The target is a DUF2262 domain-containing protein from Acaryochloris.

Target sequence: MDHDFLSEITRDGEDGIITIEYEGHTIDIRLISDGQPFGMALQLATEIIEQLPEYDVVAKNIIVNDLCDIYNNGWNEYDEVQADGSLKSVSHPPLTTTEFEQKFFLAGVNITGNTVVELFYDNSGLFWGHAVLVQSLNGSDFNTARAELLG

Starting binder sequence: LEGLTFYIRTDLNDPNGWVEKPSYEALLDFLEELFRSAGFSEEEAREGANLPSAPEHFPIEIRVPKR

In silico complex, binder last:
């Protein structure tokens, strides 16, 4: 068990940020106290960080289940605006669940008190600049978590 | 083009670089600002902020959702 991140917490008033390396890039884990002792967010954040690969897998499964069909039935089709103002239809082939999953990369985490975990995902442009959020309102228990588009 | 929502991307190396514009007028305003931020005069920006002209000066891509 490696807790080196505990010595590198940057405090911002009641809140904090832990910056970690994950899968070849850095991500910020933002700890939001929300009027509770900082240690509550820190304890939840520690649990998430220690098993982050496992939570990442869970979150990506939720993303696939909630959003793959949404992409394949709407966001993969659009009109391109041409120089003369005309619209040209574009339709991309549906992605398999495996191809869809491979477009997602964990980009950040917000922890609020001991209650809310929010995982933010880069989706490689599939949703046209919208981020994807997986939110648990039950701490580290993602059983009722859903994926949603931000924006 | 009335009633359409537009998405525009000006950094074609950034797949997430889309910005929503809720109307054609908003899209043209964005193009004008793109010219001004690139150092063009106010007159040049106004003249260039249109669909035939802007792609001659900037790598841009514009999409309209099908819904």
């Amino acid at each position: 068990m490696d807790h080196d991140f505990l010595s590198e917490i940057t405090r911002d008033g009641e809140d904090g940020i832990i910056t970690i390396e994950y899968e070849g890039h850095t991500i910020d884990i933002r700890l939001i106290s929300d009027g509770q002792p900082f240690g509550m967010a820190l304890q939840l954040a520690t649990e998430i960080i220690e098993q982050l690969p496992e939570y990442d897998v869970v979150a990506k499964n939720i993303i696939v289940n909630d959003l793959c069909d949404i992409y394949n039935n709407g966001w993969n089709e659009y009109d391109e605006v041409q120089a003369d103002g005309s619209l040209k239809s574009v339709s991309h082939p549906p992605l398999t669940t495996t191809e869809f999953e491979q477009k997602f990369f964990l980009a950040g985490v917000n922890i609020t008190g001991n209650t809310v975990v929010e995982l933010f995902y880069d989706n490689s442009g599939l949703f046209w600049g919208h981020a994807v959020l997986v939110q648990s309102l039950n701490g580290s228990d993602f059983n009722t978590a859903r994926a949603e588009l931000l924006g | 083009l009335e009633g359409l929502t537009f998405y525009i991307r000006t950094d074609l190396n950034d797949p997430n670089g889309w910005v929503e514009k809720p109307s054609y007028e908003a899209l043209l305003d964005f193009l004008e600002e793109l010219f001004r931020s690139a150092g063009f005069s106010e007159e040049e920006a106004r003249e260039g902020a249109n669909l035939p002209s802007a792609p001659e000066h900037f790598p841009i891509e514009i999409r309209v959702p099908k819904r």

Every structure and every change in binding described here comes from computation, and none was measured in the lab.

## Mutant 1: L51M and I62Y

We begin with L51M and I62Y, which together seem, in the prediction, to hurt binding badly. Our template, meaning the best design so far, is the starting binder. Its L51 in helix 3 and I62 in strand 3 both rest against the target's V81, and I62 also pairs with V81 through a backbone hydrogen bond. The mutant has no reliable bound structure. A tyrosine ring may crowd this spot, but we can't separate its effect from the methionine's.

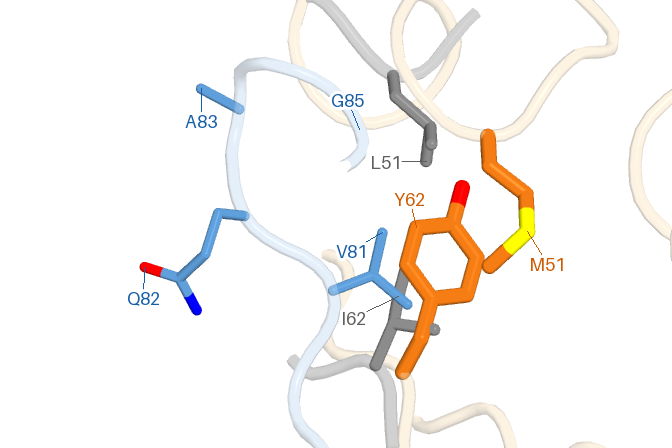
I62Y and L51M near target V81, Q82, A83 and G85, with old side chains gray, new ones orange and target residues blue. Only one of the repeated predictions is pictured each time, with dashes for its possible hydrogen bonds; the text goes by what most predictions agree on, which may be fewer bonds.

## Mutant 2: L4F and P65S

The L4F, P65S variant's predicted affinity for the target drops sharply. Both are loop positions in the binder: L4 only grazes target L87, while P65 lies against target W128. After the change, the binder can't be placed with any certainty. Proline rings stack well on tryptophan, so serine may give up a useful contact, though the bulkier F4 could also be responsible.

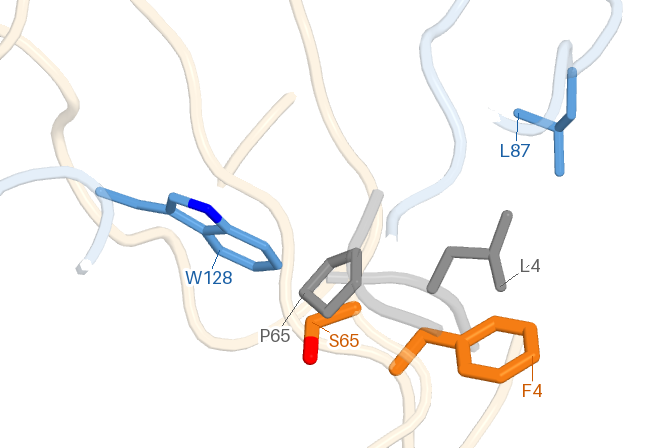
P65S and L4F with target L87 and W128.

## Mutant 3: P52E

The predicted effect of P52E is that binding gets weaker. The proline, in helix 3, only brushes target A83. Glutamate, which unlike proline has a backbone NH, makes a main-chain hydrogen bond with A83 and lies against target D84. But the binder's neighboring L51 loses its contact with target V81. That hydrophobic contact may be worth more than the new ones, especially as they bring two acidic residues together.

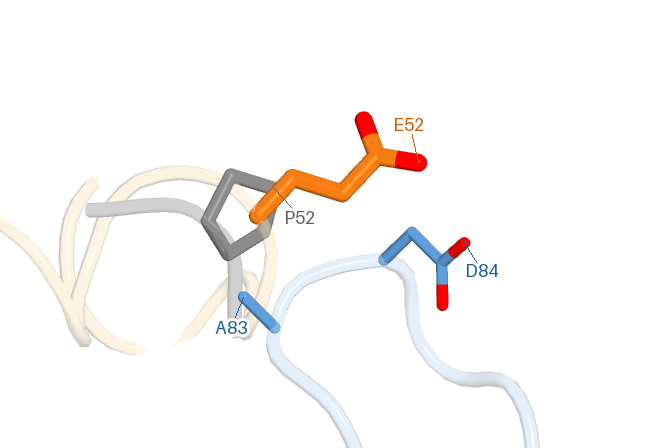
P52E beside target A83 and D84.

## Mutant 4: I62T

I62T, by itself, is predicted to do serious harm to binding. The isoleucine supplies both a backbone hydrogen bond and side-chain packing to target V81, and with threonine no dependable complex emerges. Threonine is also beta-branched and comfortable in a strand, so what is missing is probably isoleucine's larger nonpolar surface. We keep the starting template.

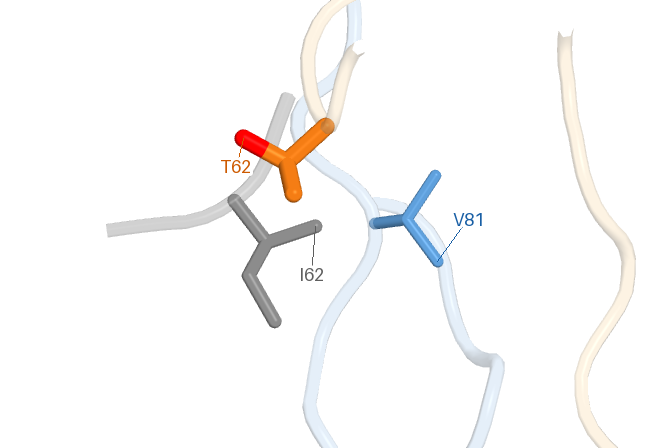
I62T next to target V81.

## Mutant 5: P52K and R63A

With P52K and R63A, computed affinity falls a long way. P52 has only its faint contact with target A83, but R63, in strand 3, both hydrogen-bonds to target Y78 and lies against it. The mutant's placement is uncertain. Alanine can do neither of arginine's jobs, which makes it a plausible cause, although the lysine isn't tested separately.

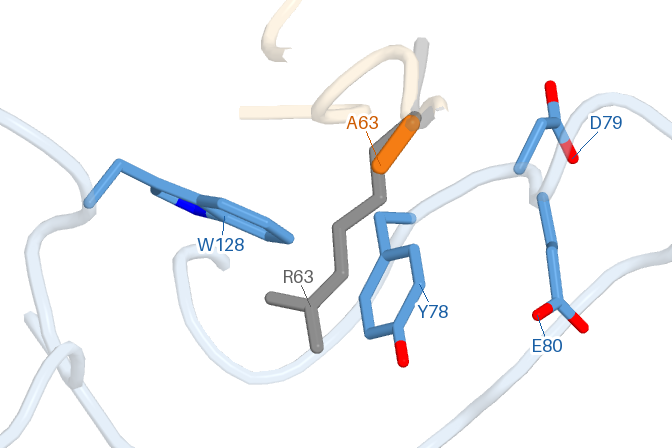
R63A with target Y78, D79, E80 and W128.

## Mutant 6: L51I

For L51I, binding is expected to get neither stronger nor weaker. Isoleucine keeps the leucine's contact with target V81 and reaches A83 as well. This position on helix 3 appears to accept either branched hydrophobic shape, and the added contact brings no clear benefit. The template keeps L51.

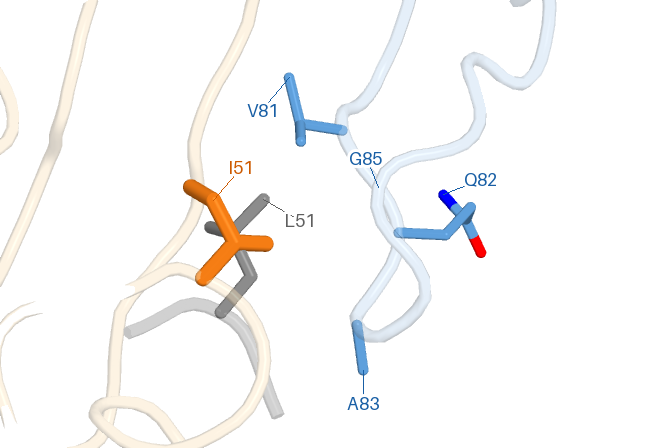
L51I among target V81, Q82, A83 and G85.

## Mutant 7: W18R

W18R seems, by the calculation, to hurt binding a great deal. The binder's W18 sits in a loop and leans on target W128, one aromatic side chain against another. Arginine can stack on tryptophan in other settings, but here it leaves us without a trustworthy complex. A flexible, charged side chain is apparently a poor substitute for a nonpolar ring.

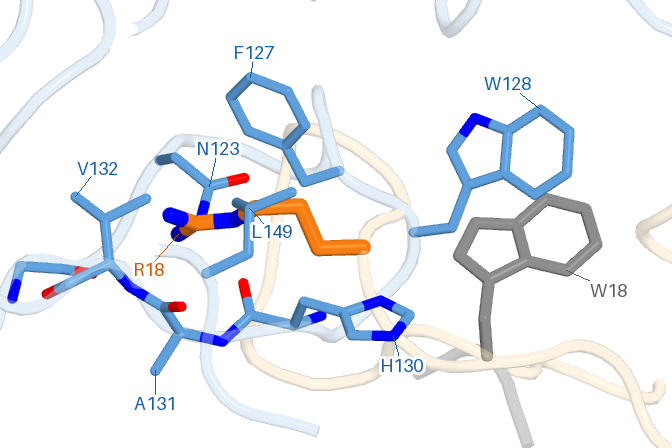
W18R laid onto the earlier design's pose, near target residues including F127, W128 and H130.

## Mutant 8: L4M, L51M and V64L

The variant carrying L4M, L51M and V64L has a much lower predicted affinity. In the template, L4 skims target L87, L51 meets target V81, and V64 in strand 3 pairs its backbone with target D79. All the replacements are hydrophobic, yet the binding arrangement becomes unresolved. Leucine favors strands less than valine does and might disturb the pairing, but any of these mutations could contribute.

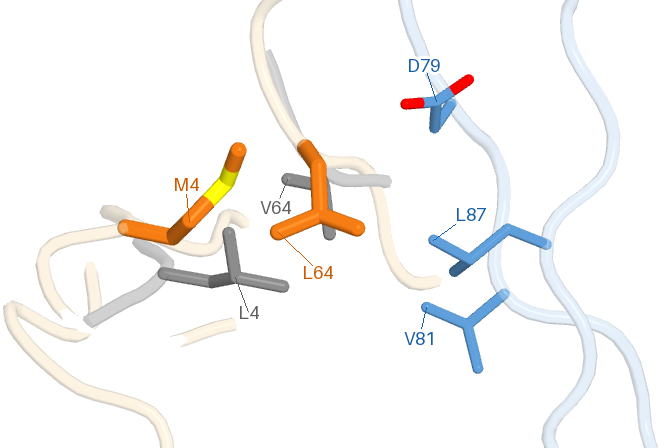
V64L and L4M with target D79, V81 and L87.

## Mutant 9: P65V

The predicted effect of P65V is far weaker binding. Here the proline that rests on target W128 is changed alone, and again there is no convincing bound structure. Valine is nonpolar and similar in size, so hydrophobicity doesn't seem to be enough. Proline's ring shape, or the way it restrains the backbone just after strand 3, is probably what counts.

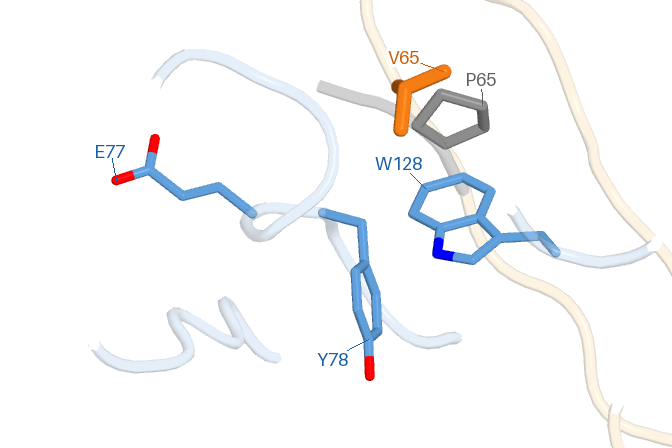
P65V with target E77, Y78 and W128.

## Mutant 10: W18F

W18F seems to help binding in the prediction. Phenylalanine keeps the contact that tryptophan had with target W128, and now the binder's R63 settles against W128 too. Perhaps the smaller ring preserves the aromatic packing while letting the surrounding residues fit more closely. This mutant becomes our template.

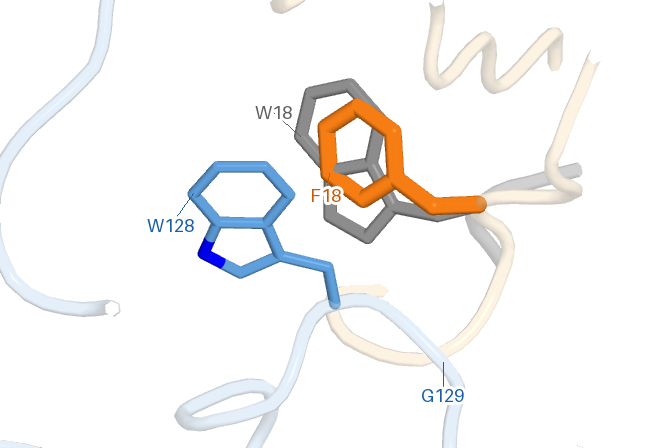
W18F beside target W128 and G129.

## Mutant 11: N13D, E20R and H57Y

Combining N13D, E20R and H57Y decreases predicted affinity steeply. The binder's N13, in a loop, and H57, in helix 3, have no consistent contact with the target, and E20 in strand 2 only just reaches target H130. Even so, the mutant can't be docked with confidence. The contacts don't explain a loss this large.

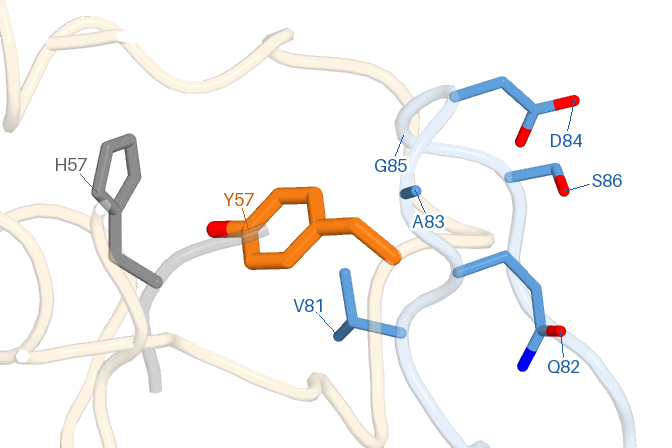
H57Y laid onto the earlier design's pose, beside the target stretch from V81 to S86.

## Mutant 12: E20Y, N50T and P52E

With E20Y, N50T and P52E, binding is expected to get stronger. Y20 gives up the glutamate's faint contact with target H130, loop position 50 has no lasting target contact before or after, and E52 merely grazes target A83, as proline did. What appears is a hydrogen bond from the binder's Y7 to target H130, so the benefit may be indirect.

Recall that P52E alone was unfavorable in the starting binder. This time L51 stays on target V81. We can't credit any one mutation, and all three go into the template alongside F18.

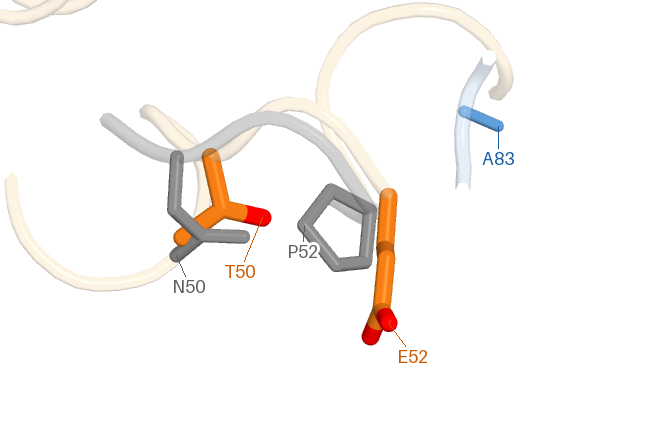
P52E and N50T with target A83.

## Mutant 13: F18L, I62R and R63K

F18L, I62R and R63K together look very damaging to modelled binding. They remove the binder's aromatic ring from target W128, put a charge beside target V81, and replace the arginine that engages target Y78 and W128. No credible complex remains. Even arginine to lysine sacrifices a flat group well suited to aromatic partners, so each mutation is a reasonable suspect.

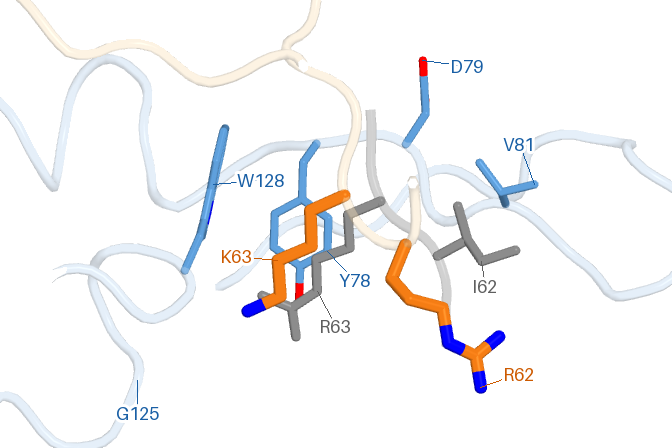
R63K and I62R with target Y78, D79, V81, G125 and W128.

## Mutant 14: I62K

The I62K variant's computed affinity is greatly decreased. We might imagine lysine finding the target's acidic E80, but the isoleucine it replaces works against V81, and the mutant has no well-defined binding mode. Taken with I62T, this suggests that position 62 needs a well-fitting nonpolar side chain as well as its backbone hydrogen bond.

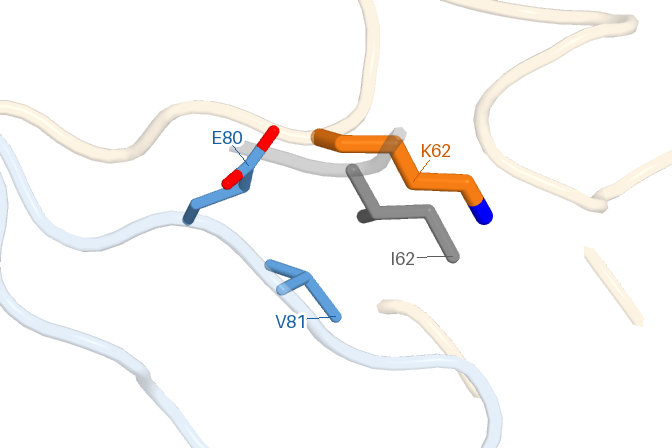
I62K near target E80 and V81.

## Mutant 15: E61D

The expected effect of E61D is weaker binding. The binder's E61, in strand 3, sits near the target's E80, and aspartate leaves those negative charges close together. The contacts therefore don't account for the loss. Aspartate's poorer fit to strand geometry is one possibility, and the template keeps E61.

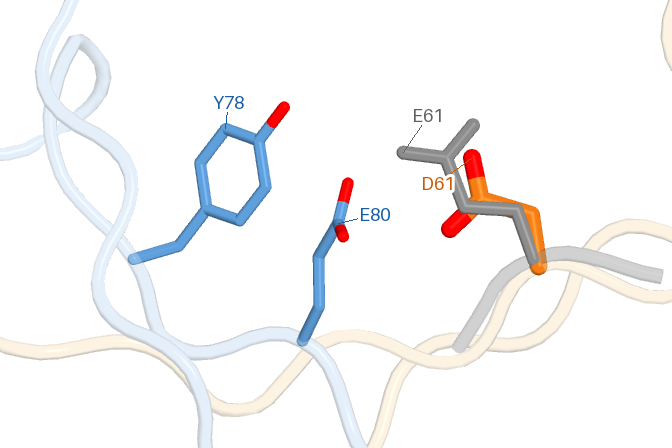
E61D with target Y78 and E80.

## Mutant 16: E52D

E52D seems not to matter for predicted binding. Glutamate and aspartate both make only marginal contact with target A83. The same shortening that was costly in strand 3 is tolerated in helix 3, presumably because this side chain does little at the interface. We stay with E52.

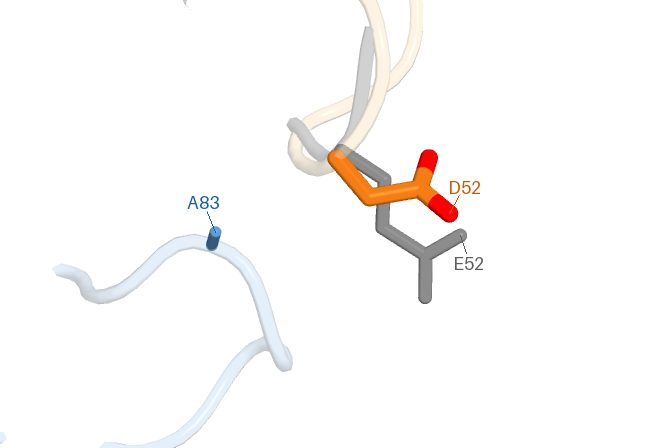
E52D beside target A83.

## Mutant 17: N16T, L51H and P65R

For N16T, L51H and P65R together, predicted affinity is far lower. The binder's N16, in a loop, hydrogen-bonds to target D122 and the backbone of G125. Threonine loses those bonds and only skims target G125, W128 and G129. H51 contacts target V81 and G85, R65 contacts target W75 and W128, and the binder shifts position. The new contacts apparently don't make up for what is lost, though we can't divide the blame.

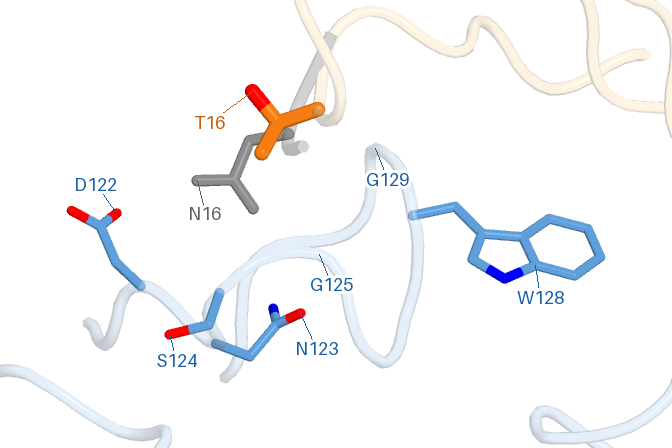
N16T near target D122, N123, S124, G125, W128 and G129.

## Mutant 18: A26E and P55H

With A26E and P55H, binding is predicted to get stronger. Position 26, in helix 1, has no regular target contact as either residue. P55 in helix 3 had none either, but H55 hydrogen-bonds to the backbone of target V81 and rests against A83. The binder's E52 also gains a main-chain hydrogen bond with A83. That points to the histidine, although no mutant isolates it. Both mutations are carried forward.

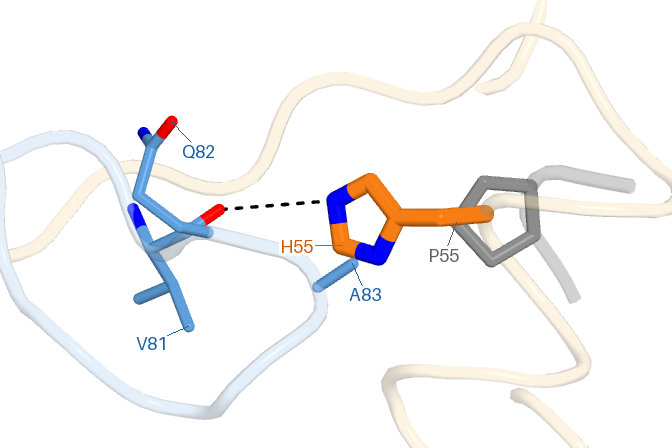
P55H with target V81, Q82 and A83.

## What the target wants

That last mutant is the best design overall. It carries W18F, E20Y, A26E, N50T, P52E and P55H, has a confidently modelled interface, and is predicted to bind far better than the starting binder.

Final binder sequence: LEGLTFYIRTDLNDPNGFVYKPSYEELLDFLEELFRSAGFSEEEAREGATLESAHEHFPIEIRVPKR

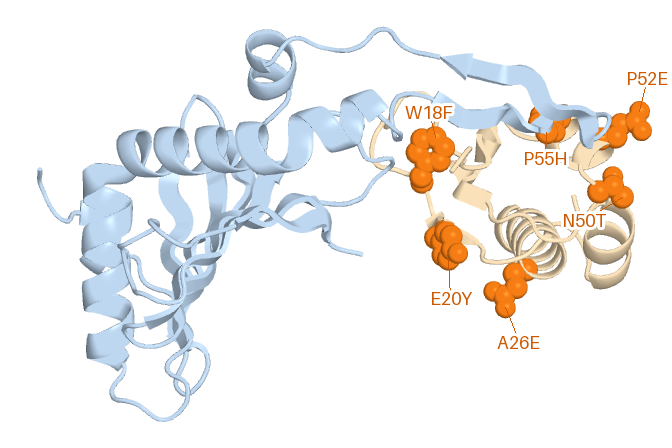
The whole final complex, with the target pale blue, the binder pale orange and the side chains that differ from the start as orange spheres.

The predictions favor a binder that pairs a strand with the target's, using I62 and V64 to meet the backbone of target V81 and D79. They favor hydrophobic cover for V81, from F6, isoleucine at 62, and leucine or isoleucine at 51. Nearby, H55 and the backbone of E52 add hydrogen bonds in the best design. R63 engages target Y78, and K66, never varied, forms a salt bridge with target D79 and a hydrogen bond with S89.

Around target W128, the predictions favor rings: Y7, proline at 65, and an aromatic at 18, with phenylalanine ahead of tryptophan. Hydrogen bonds from Y7 to target H130, and from N16 to target D122 and G125, complete that patch.

The clearest things to avoid, on these predictions, are threonine or lysine at 62, arginine at 18, valine at 65 and, less severely, aspartate at 61. Changes to N16, R63 and V64 deserve caution too, though they fared poorly only in combination with others. And an added contact may not pay if it costs the binder some of its packing on target V81.